The target was the endoribonuclease YoeB from Lactobacillales. Its binding site combined a row of hydrophobic side chains on β-strands with a border rich in lysines, so it offered both nonpolar surface to bury and positive charges to pair with.

Target sequence: MSQWIIIPHKLVKRDDIPKLEQASLKEDFNEIVAILKENPYSRVRRMEKLNPKNREIYSMRINVQHRVVYTIDKKQKLVKIWSAWSHYEQRVPKK

The starting design was a helical minibinder of 89 residues: EEYDYIDSFLEFFENNSGKNFFDEIKEWLKENGFDDFVKLVEELEKKSDEERIDALNSIMSYLRENIEDDDELIFLMFIVIEIKDEFEQ

The two are predicted to dock like this:
């Protein structure tokens, strides 16, 4: 069964996930990762394409305050999670 | 767990702050049995900025085709992506 590879930004591993655990949101994060592994184009969890749209940056809501921000590499069947705790703009690609 | 290599690398990297990014990556790879990947990192260091994006994409394709262990594949993809981020500052 072929799944997408989900790669976290180093600060997602170092900073965001511990904060999600402290806030009791890790299960919601894990659910989003499972969704991304199966189909990163799923239109669930208020999925949206972030502005400006040409950057091809997507989000899914963890809750009303936090979201998983990610990009998709279709050729490599890979998703990079750039942020899971707020303030994603300084992490994401600038193209 | 699937991110165990990533966790180990980040802990190592934190303990070796102040060193050259590529030297730290190569050191960790040698110590943890990824010697073949060290050569790919060395070749990448020699590429011009223009050539590096194509080289990174080629390395990712190679990893996809040749690394069978999912945890290793995840980790090596993480490393390639971190290298890409370092170039793009």
């Amino acid at each position: 069964m072929s799944q997408w590879i989900i790669i976290p930004h180093k600060l997602v591993k170092r900073d965001d996930i511990p904060k999600l655990e402290q806030a009791s949101l890790k299960e919601d994060f894990n659910e989003i990762v499972a969704i991304l592994k199966e189909n990163p184009y799923s239109r669930v969890r208020r999925m949206e394409k972030l502005n400006p749209k040409n950057r091809e940056i997507y989000s899914m809501r963890i809750n009303v305050q936090h979201r998983v921000v990610y990009t998709i590499d279709k050729k490599q069947k890979l998703v990079k999670i750039w942020s899971a705790w707020s303030h994603y703009e300084q992490r994401v690609p600038k193209k | 767990e699937e991110y165990d290599y990533i966790d180990s690398f980040l802990e190592f990297f934190e303990n070796n702050s102040g060193k050259n990014f590529f030297d730290e990556i190569k050191e960790w790879l040698k110590e943890n049995g990824f010697d073949d990947f060290v050569k790919l990192v060395e070749e990448l260091e020699k590429k011009s900025d223009e050539e590096r994006i194509d080289a990174l994409n080629s390395i990712m394709s190679y990893l996809r085709e040749n690394i069978e262990d999912d945890d290793e594949l995840i980790f090596l993809m993480f490393i390639v992506i971190e290298i890409k981020d370092e170039f793009e500052q």

Nothing was measured in a laboratory: the structures were computed, and each outcome was judged from the predicted interface.

At the start, binder helix 5 laid L73, I74, M77, F78 and I81 across target I5, I7 and L78, while its E82 and D85 formed salt bridges with target K10 and K80. Helix 4 gathered N57, M60, S61 and R64 around target Q76. The binder's opening loop and helix 1 reached target I6, P8, K10, K13 and K37. Each round added mutations to the best binder so far, called the baseline, and was compared with it.

Round 1 paired L10I with V38A, and predicted affinity was lower. In helix 1, leucine had rested against target K10, whereas isoleucine also reached K13 and R14, so lost contacts did not explain the result. Position 38 in helix 3 lay off the interface, where the smaller alanine may have loosened the binder's own packing.

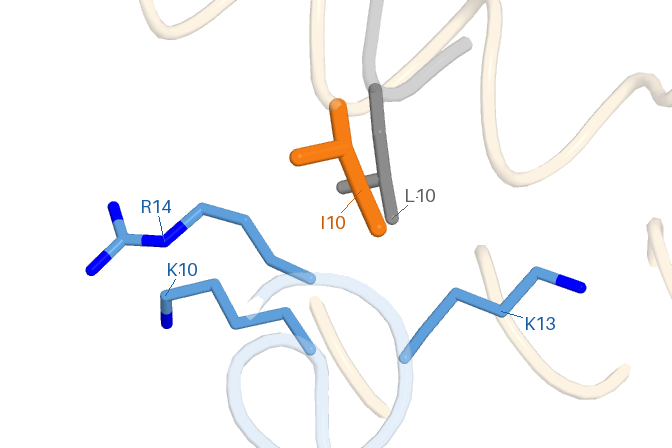
L10I, with the old side chain in gray, the new one in orange, and target K10, K13 and R14 in blue. These views use one predicted model apiece and draw its polar contacts as dashes; the discussion ignores those that don't recur across predictions.

Round 2 combined L10I with D85E and left predicted affinity about the same, so neither was kept. Isoleucine touched target K10 and K13. In helix 5, the longer glutamate preserved the salt bridge to target K80 and reached W82, but binder S61 lost its hydrogen bond to target Q76. Gains and losses may have cancelled.

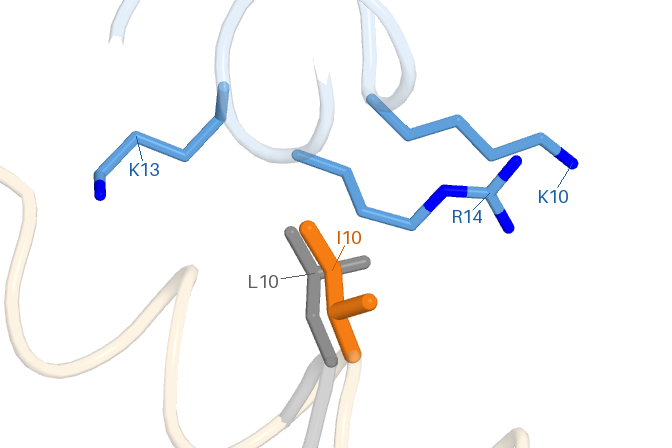
L10I beside target K10, K13 and R14.

In round 3, M60T and R64W gave a much lower predicted affinity. Both original helix 4 residues had engaged target Q76, and the arginine had hydrogen-bonded to the backbone of target Q76 and K77. The variant could not be placed reliably on the target. Plausibly, threonine was too short, or tryptophan could not replace arginine's hydrogen bonds.

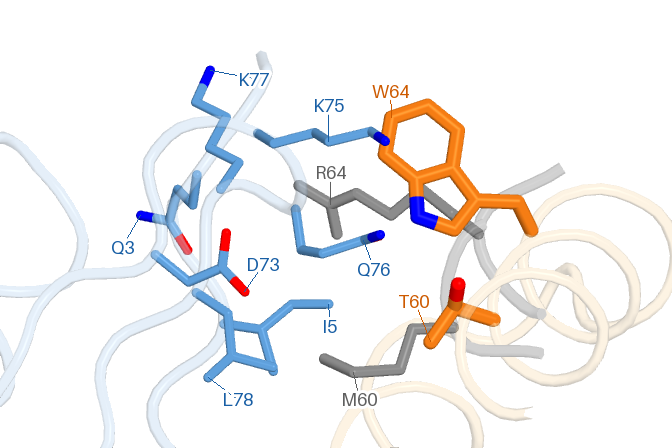
R64W and M60T laid onto the earlier design's pose, near target I5, Q76, K77 and L78.

Round 4 tried Y3Q and D7Y, and predicted affinity fell. The loop tyrosine had hydrogen-bonded to the backbone of target I6 and leaned on P8 and K13, while glutamine made no lasting contact. Binder position 7 traded its salt bridge with target K13 for packing and a backbone hydrogen bond. Binder E2 also lost its salt bridge to target K37, suggesting that the opening loop had come loose.

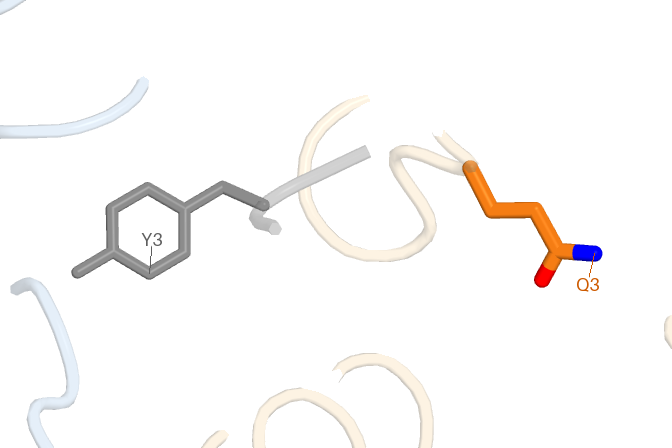
Y3Q with the old binder laid onto the new pose and no target residue close enough to draw.

Round 5 introduced I25S, N57D and S58D. Predicted affinity was higher, and the variant became the baseline. Position 57 in helix 4 kept its backbone hydrogen bond to target Q76, although its new charge lay near the like-charged target D73. Positions 25 and 58 had no stable target contact before or after. Elsewhere, binder E82 gained a hydrogen bond to the backbone of target K10 and binder D85 reached target W82, while binder Y3 left target K13. Extra negative charge may have suited this lysine-rich site, but no single mutation could be credited.

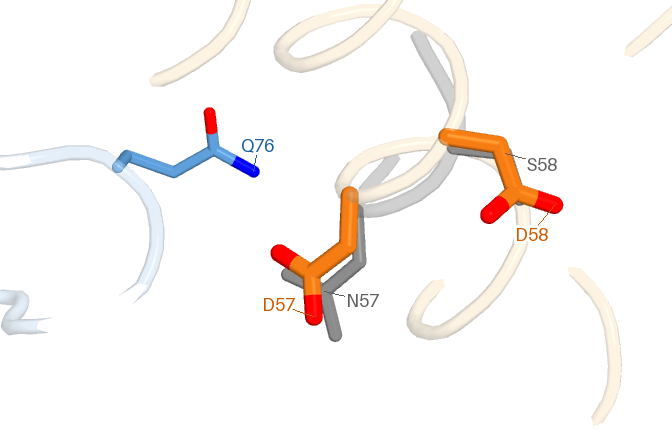
N57D and S58D near target Q76.

With R64N, M77Y and F78N in round 6, predicted affinity dropped sharply. In the baseline, R64 had hydrogen-bonded to target Q76, M77 had covered target I7 and L78, and F78 had lain against target I7 and K10. No dependable binding arrangement emerged. Placing polar groups over the hydrophobic strands was a likely cost, as was shortening the arginine.

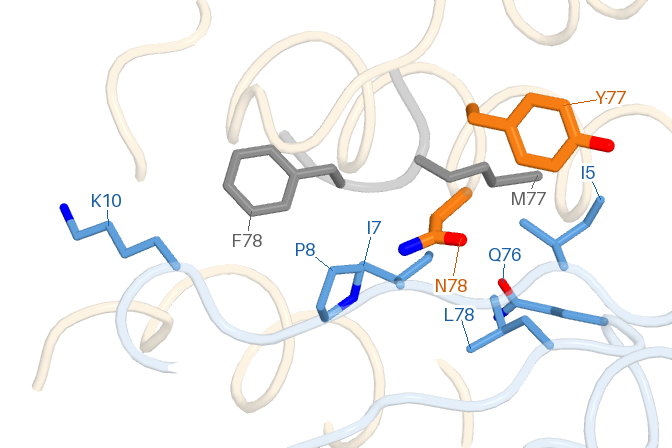
M77Y and F78N with target I5, I7, K10 and L78.

Round 7 brought M60L and D85V, and predicted affinity was far lower. Methionine had pressed against target Q76, and aspartate had paired with target K80 and touched W82. The new complex was too uncertain for its contacts to be read. Valine cannot form a salt bridge, however, and branched leucine may have fitted less well than flexible methionine.

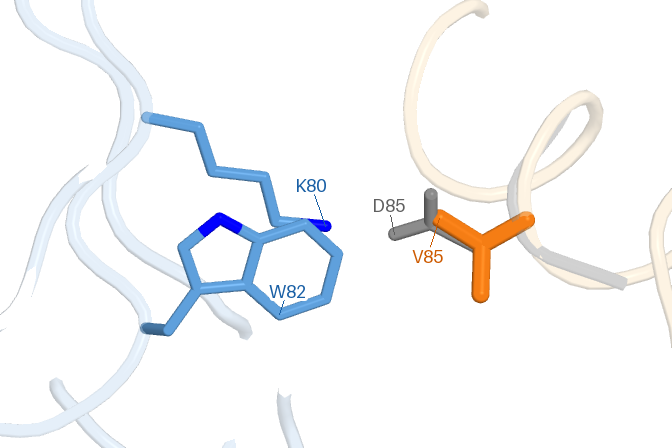
D85V laid onto the earlier design's pose, beside target K80 and W82.

E2V and M60Y followed in round 8, lowering predicted affinity greatly. Valine gave up the opening loop's salt bridge to target K37. Tyrosine kept contact with target Q76 and added L78, but its neighbours rearranged: binder S61 lost its hydrogen bond to target Q76, while binder D57 changed how it bonded to that residue and paired with target K75. Either the missing charge or the bulky ring could have been responsible.

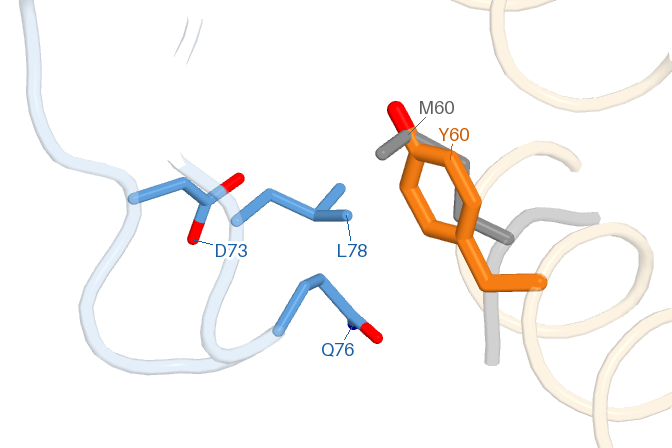
M60Y among target D73, Q76 and L78.

Round 9 tested M60R, I74S and E82Q, for a much lower predicted affinity. Binder M60 had touched target Q76, binder I74 had touched target I7, and binder E82 had formed salt bridges with both target K10 and K80. The variant's position on the target was unresolved. Adding a positive charge and removing a negative one probably worked against this basic surface, and serine offered less to bury.

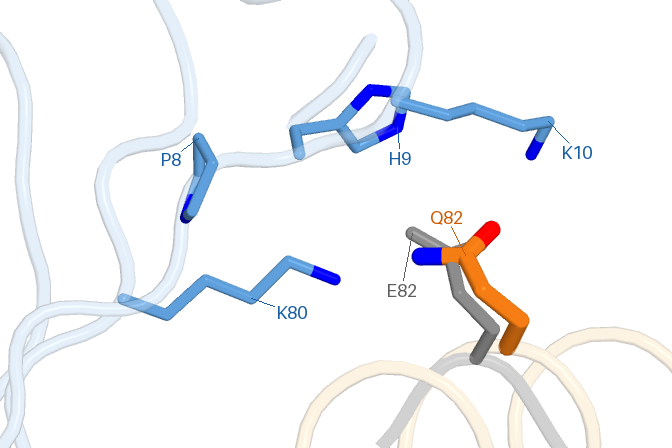
E82Q laid onto the earlier design's pose, near target P8, H9, K10 and K80.

In round 10 the mutations were I74V, E82L and D85P, and predicted affinity fell steeply. The original helix 5 residues had contacted target I7, K10, K80 and W82, but no trustworthy contacts could be assigned to their replacements. Two acidic partners for the lysines were gone, and proline, which lacks a backbone amide hydrogen, may also have disturbed the helix.

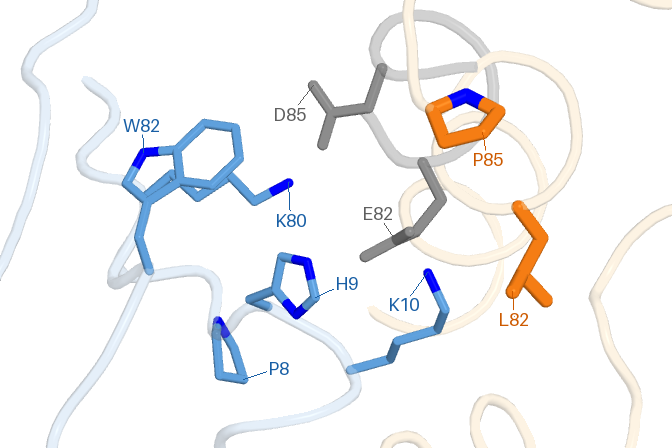
E82L and D85P laid onto the earlier design's pose, with target H9, K10, K80 and W82.

Round 11 made I81E and D85E. Predicted affinity rose, and both were carried forward. Isoleucine had lain against target I7, L78 and K80. Glutamate still touched I7 and K80 and added a salt bridge to K80, despite the nearby negative charge of target D73. Binder position 85 exchanged its contacts with target K80 and W82 for a hydrogen bond to H9, and binder D57 paired with target K75. Glutamate plausibly suited the edge of the hydrophobic patch because its methylene groups can pack while its tip meets a lysine, although the two mutations were not separated on this baseline.

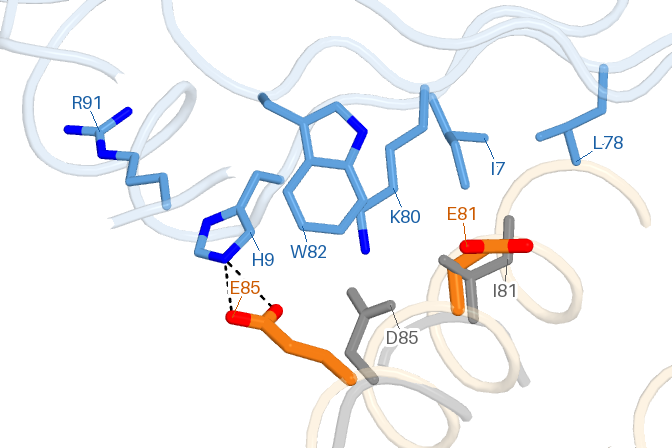
I81E and D85E with target I7, H9, L78, K80 and W82.

Round 12 joined L10I to D71E, and predicted affinity came out lower. Isoleucine touched target K10 and K13 just as leucine had, and position 71 in helix 5 stayed off the interface. Binder Y3, however, lost its hold on target I6 and P8. A β-branched residue is less comfortable in a helix than leucine, and it may have shifted helix 1 and the preceding loop.

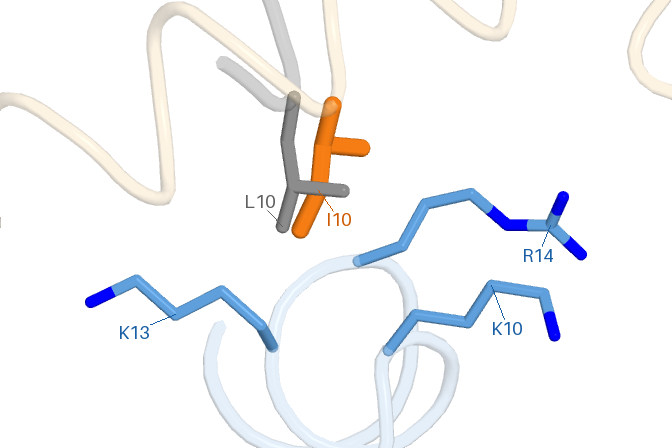
L10I next to target K10, K13 and R14.

In round 13, N15D and F21M gave a higher predicted affinity and entered the baseline. Neither original residue had made a lasting target contact. The new loop aspartate only grazed target K10 and R14, and the methionine in helix 2 had no stable contact, but the backbone of binder F13 gained a hydrogen bond to target R14. Charge attraction or repacking within the binder may have drawn the loop closer.

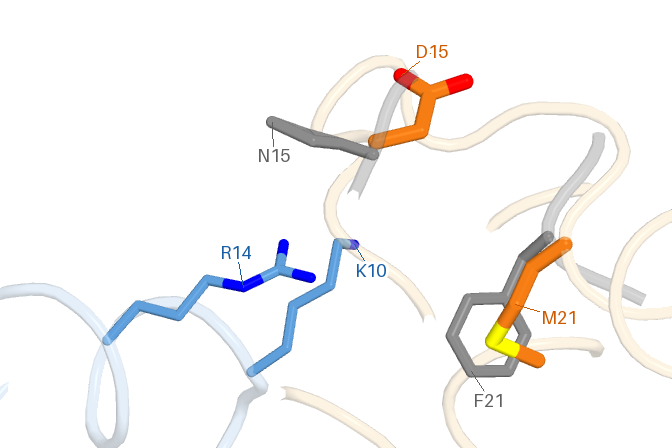
N15D and F21M with target K10 and R14.

Round 14 combined L10I, L44V and M77F, and predicted affinity was much lower. Binder L10 had contacted target K10 and K13, binder M77 had covered target I5 and L78, and L44 in helix 3 had no target partner. The variant found no convincing placement, leaving the cause open. A rigid ring at the interface and two new β-branched residues in helices were all candidates.

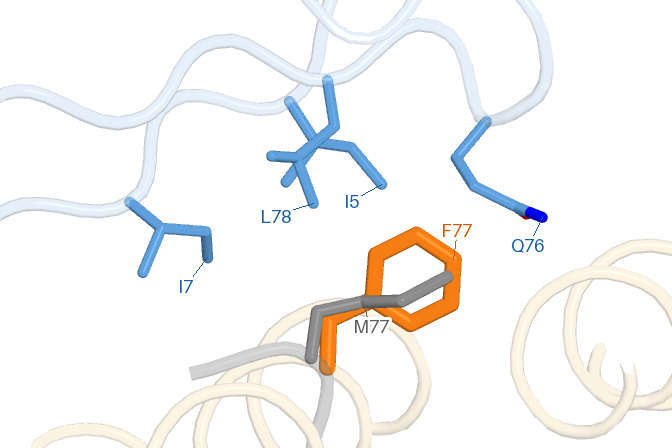
M77F near target I5, I7, Q76 and L78.

A55G, L63A and E65K made up round 15. Predicted affinity was essentially unchanged, and the baseline stood. None of these helix 4 positions held the target before or after. Elsewhere, binder F13, E14 and M21 gained packing against target K10 or R14, while F13 lost its hydrogen bond and binder R64 its packing on target Q76, perhaps an even trade.

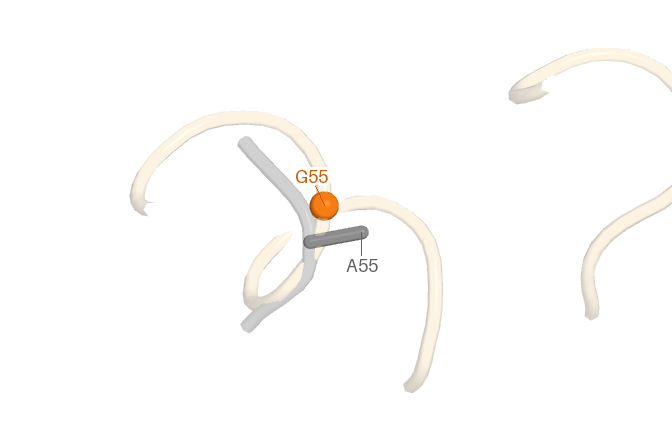
A55G, with no target residue close enough to draw.

Round 16 applied L10I, I74L and M77F, and predicted affinity dropped a long way. Isoleucine 10 added contact with target R14 and phenylalanine 77 with target I7, while position 74 remained at the fringe of the interface. Meanwhile, binder F13 lost its hydrogen bond to target R14, and binder R64 and L73 lost their packing on target Q76 and I5. The new side chains may have gained contacts by displacing their neighbours.

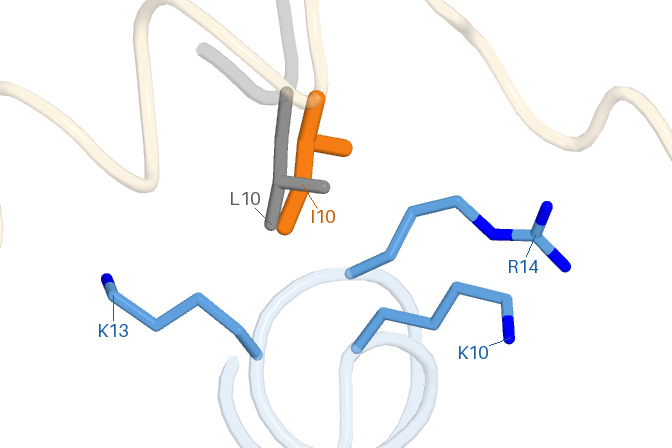
L10I shown with target K10, K13 and R14.

Round 17 paired D70E with M77F, and predicted affinity was lower. In helix 5, aspartate had rested on target M1, whereas glutamate only brushed target Q3 and I5. Phenylalanine touched target I5 and L78 as methionine had, but binder R64 again lost its packing on target Q76. Methionine may have adapted better to this surface, although M77F was never tested alone.

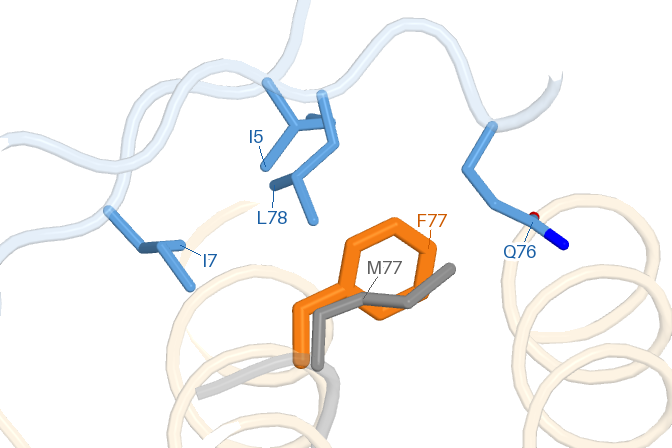
M77F beside target I5, I7, Q76 and L78.

The best design was the baseline set in round 13, carrying N15D, F21M, I25S, N57D, S58D, I81E and D85E. Its predicted affinity was much higher than that of the starting design, and its interface was modelled with confidence.

Final sequence: EEYDYIDSFLEFFEDNSGKNMFDESKEWLKENGFDDFVKLVEELEKKSDEERIDALDDIMSYLRENIEDDDELIFLMFIVEEIKEEFEQ

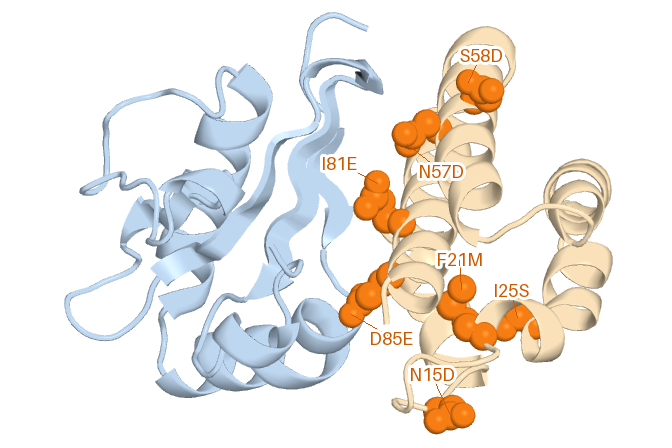
The whole final complex, with the target in pale blue, the binder in pale orange, and side chains that differ from the start as orange spheres.

Overall, the predictions favored a hydrophobic centre with an acidic rim. In the final binder, L73 and a flexible M77 covered target I5 and L78, while L10 and F78 lay against target K10. Binder D57, M60, S61 and R64 surrounded target Q76 with packing and hydrogen bonds, and the aromatic Y3 held the opening loop against target I6 and P8. On the rim, binder E2, D7, E82 and E85 paired with target K37, K13, K10 and K80, respectively. Binder E81 lay against target I7 and K80, though its salt bridge did not persist in the final model. Every accepted round added negative charge, sometimes at positions with little direct contact.

The predictions disfavored variants that removed rim acids, replaced Y3, M60 or R64, or put an aromatic ring at position 77. Variants altering I74 or F78 also fared badly, and none containing L10I improved on its baseline. Because mutations always came in groups, these preferences remained inferences. Together they favored keeping the methionines, the hydrophobic packing and the hydrogen bonds to the target's backbone, and placing aspartate or glutamate within reach of its lysines.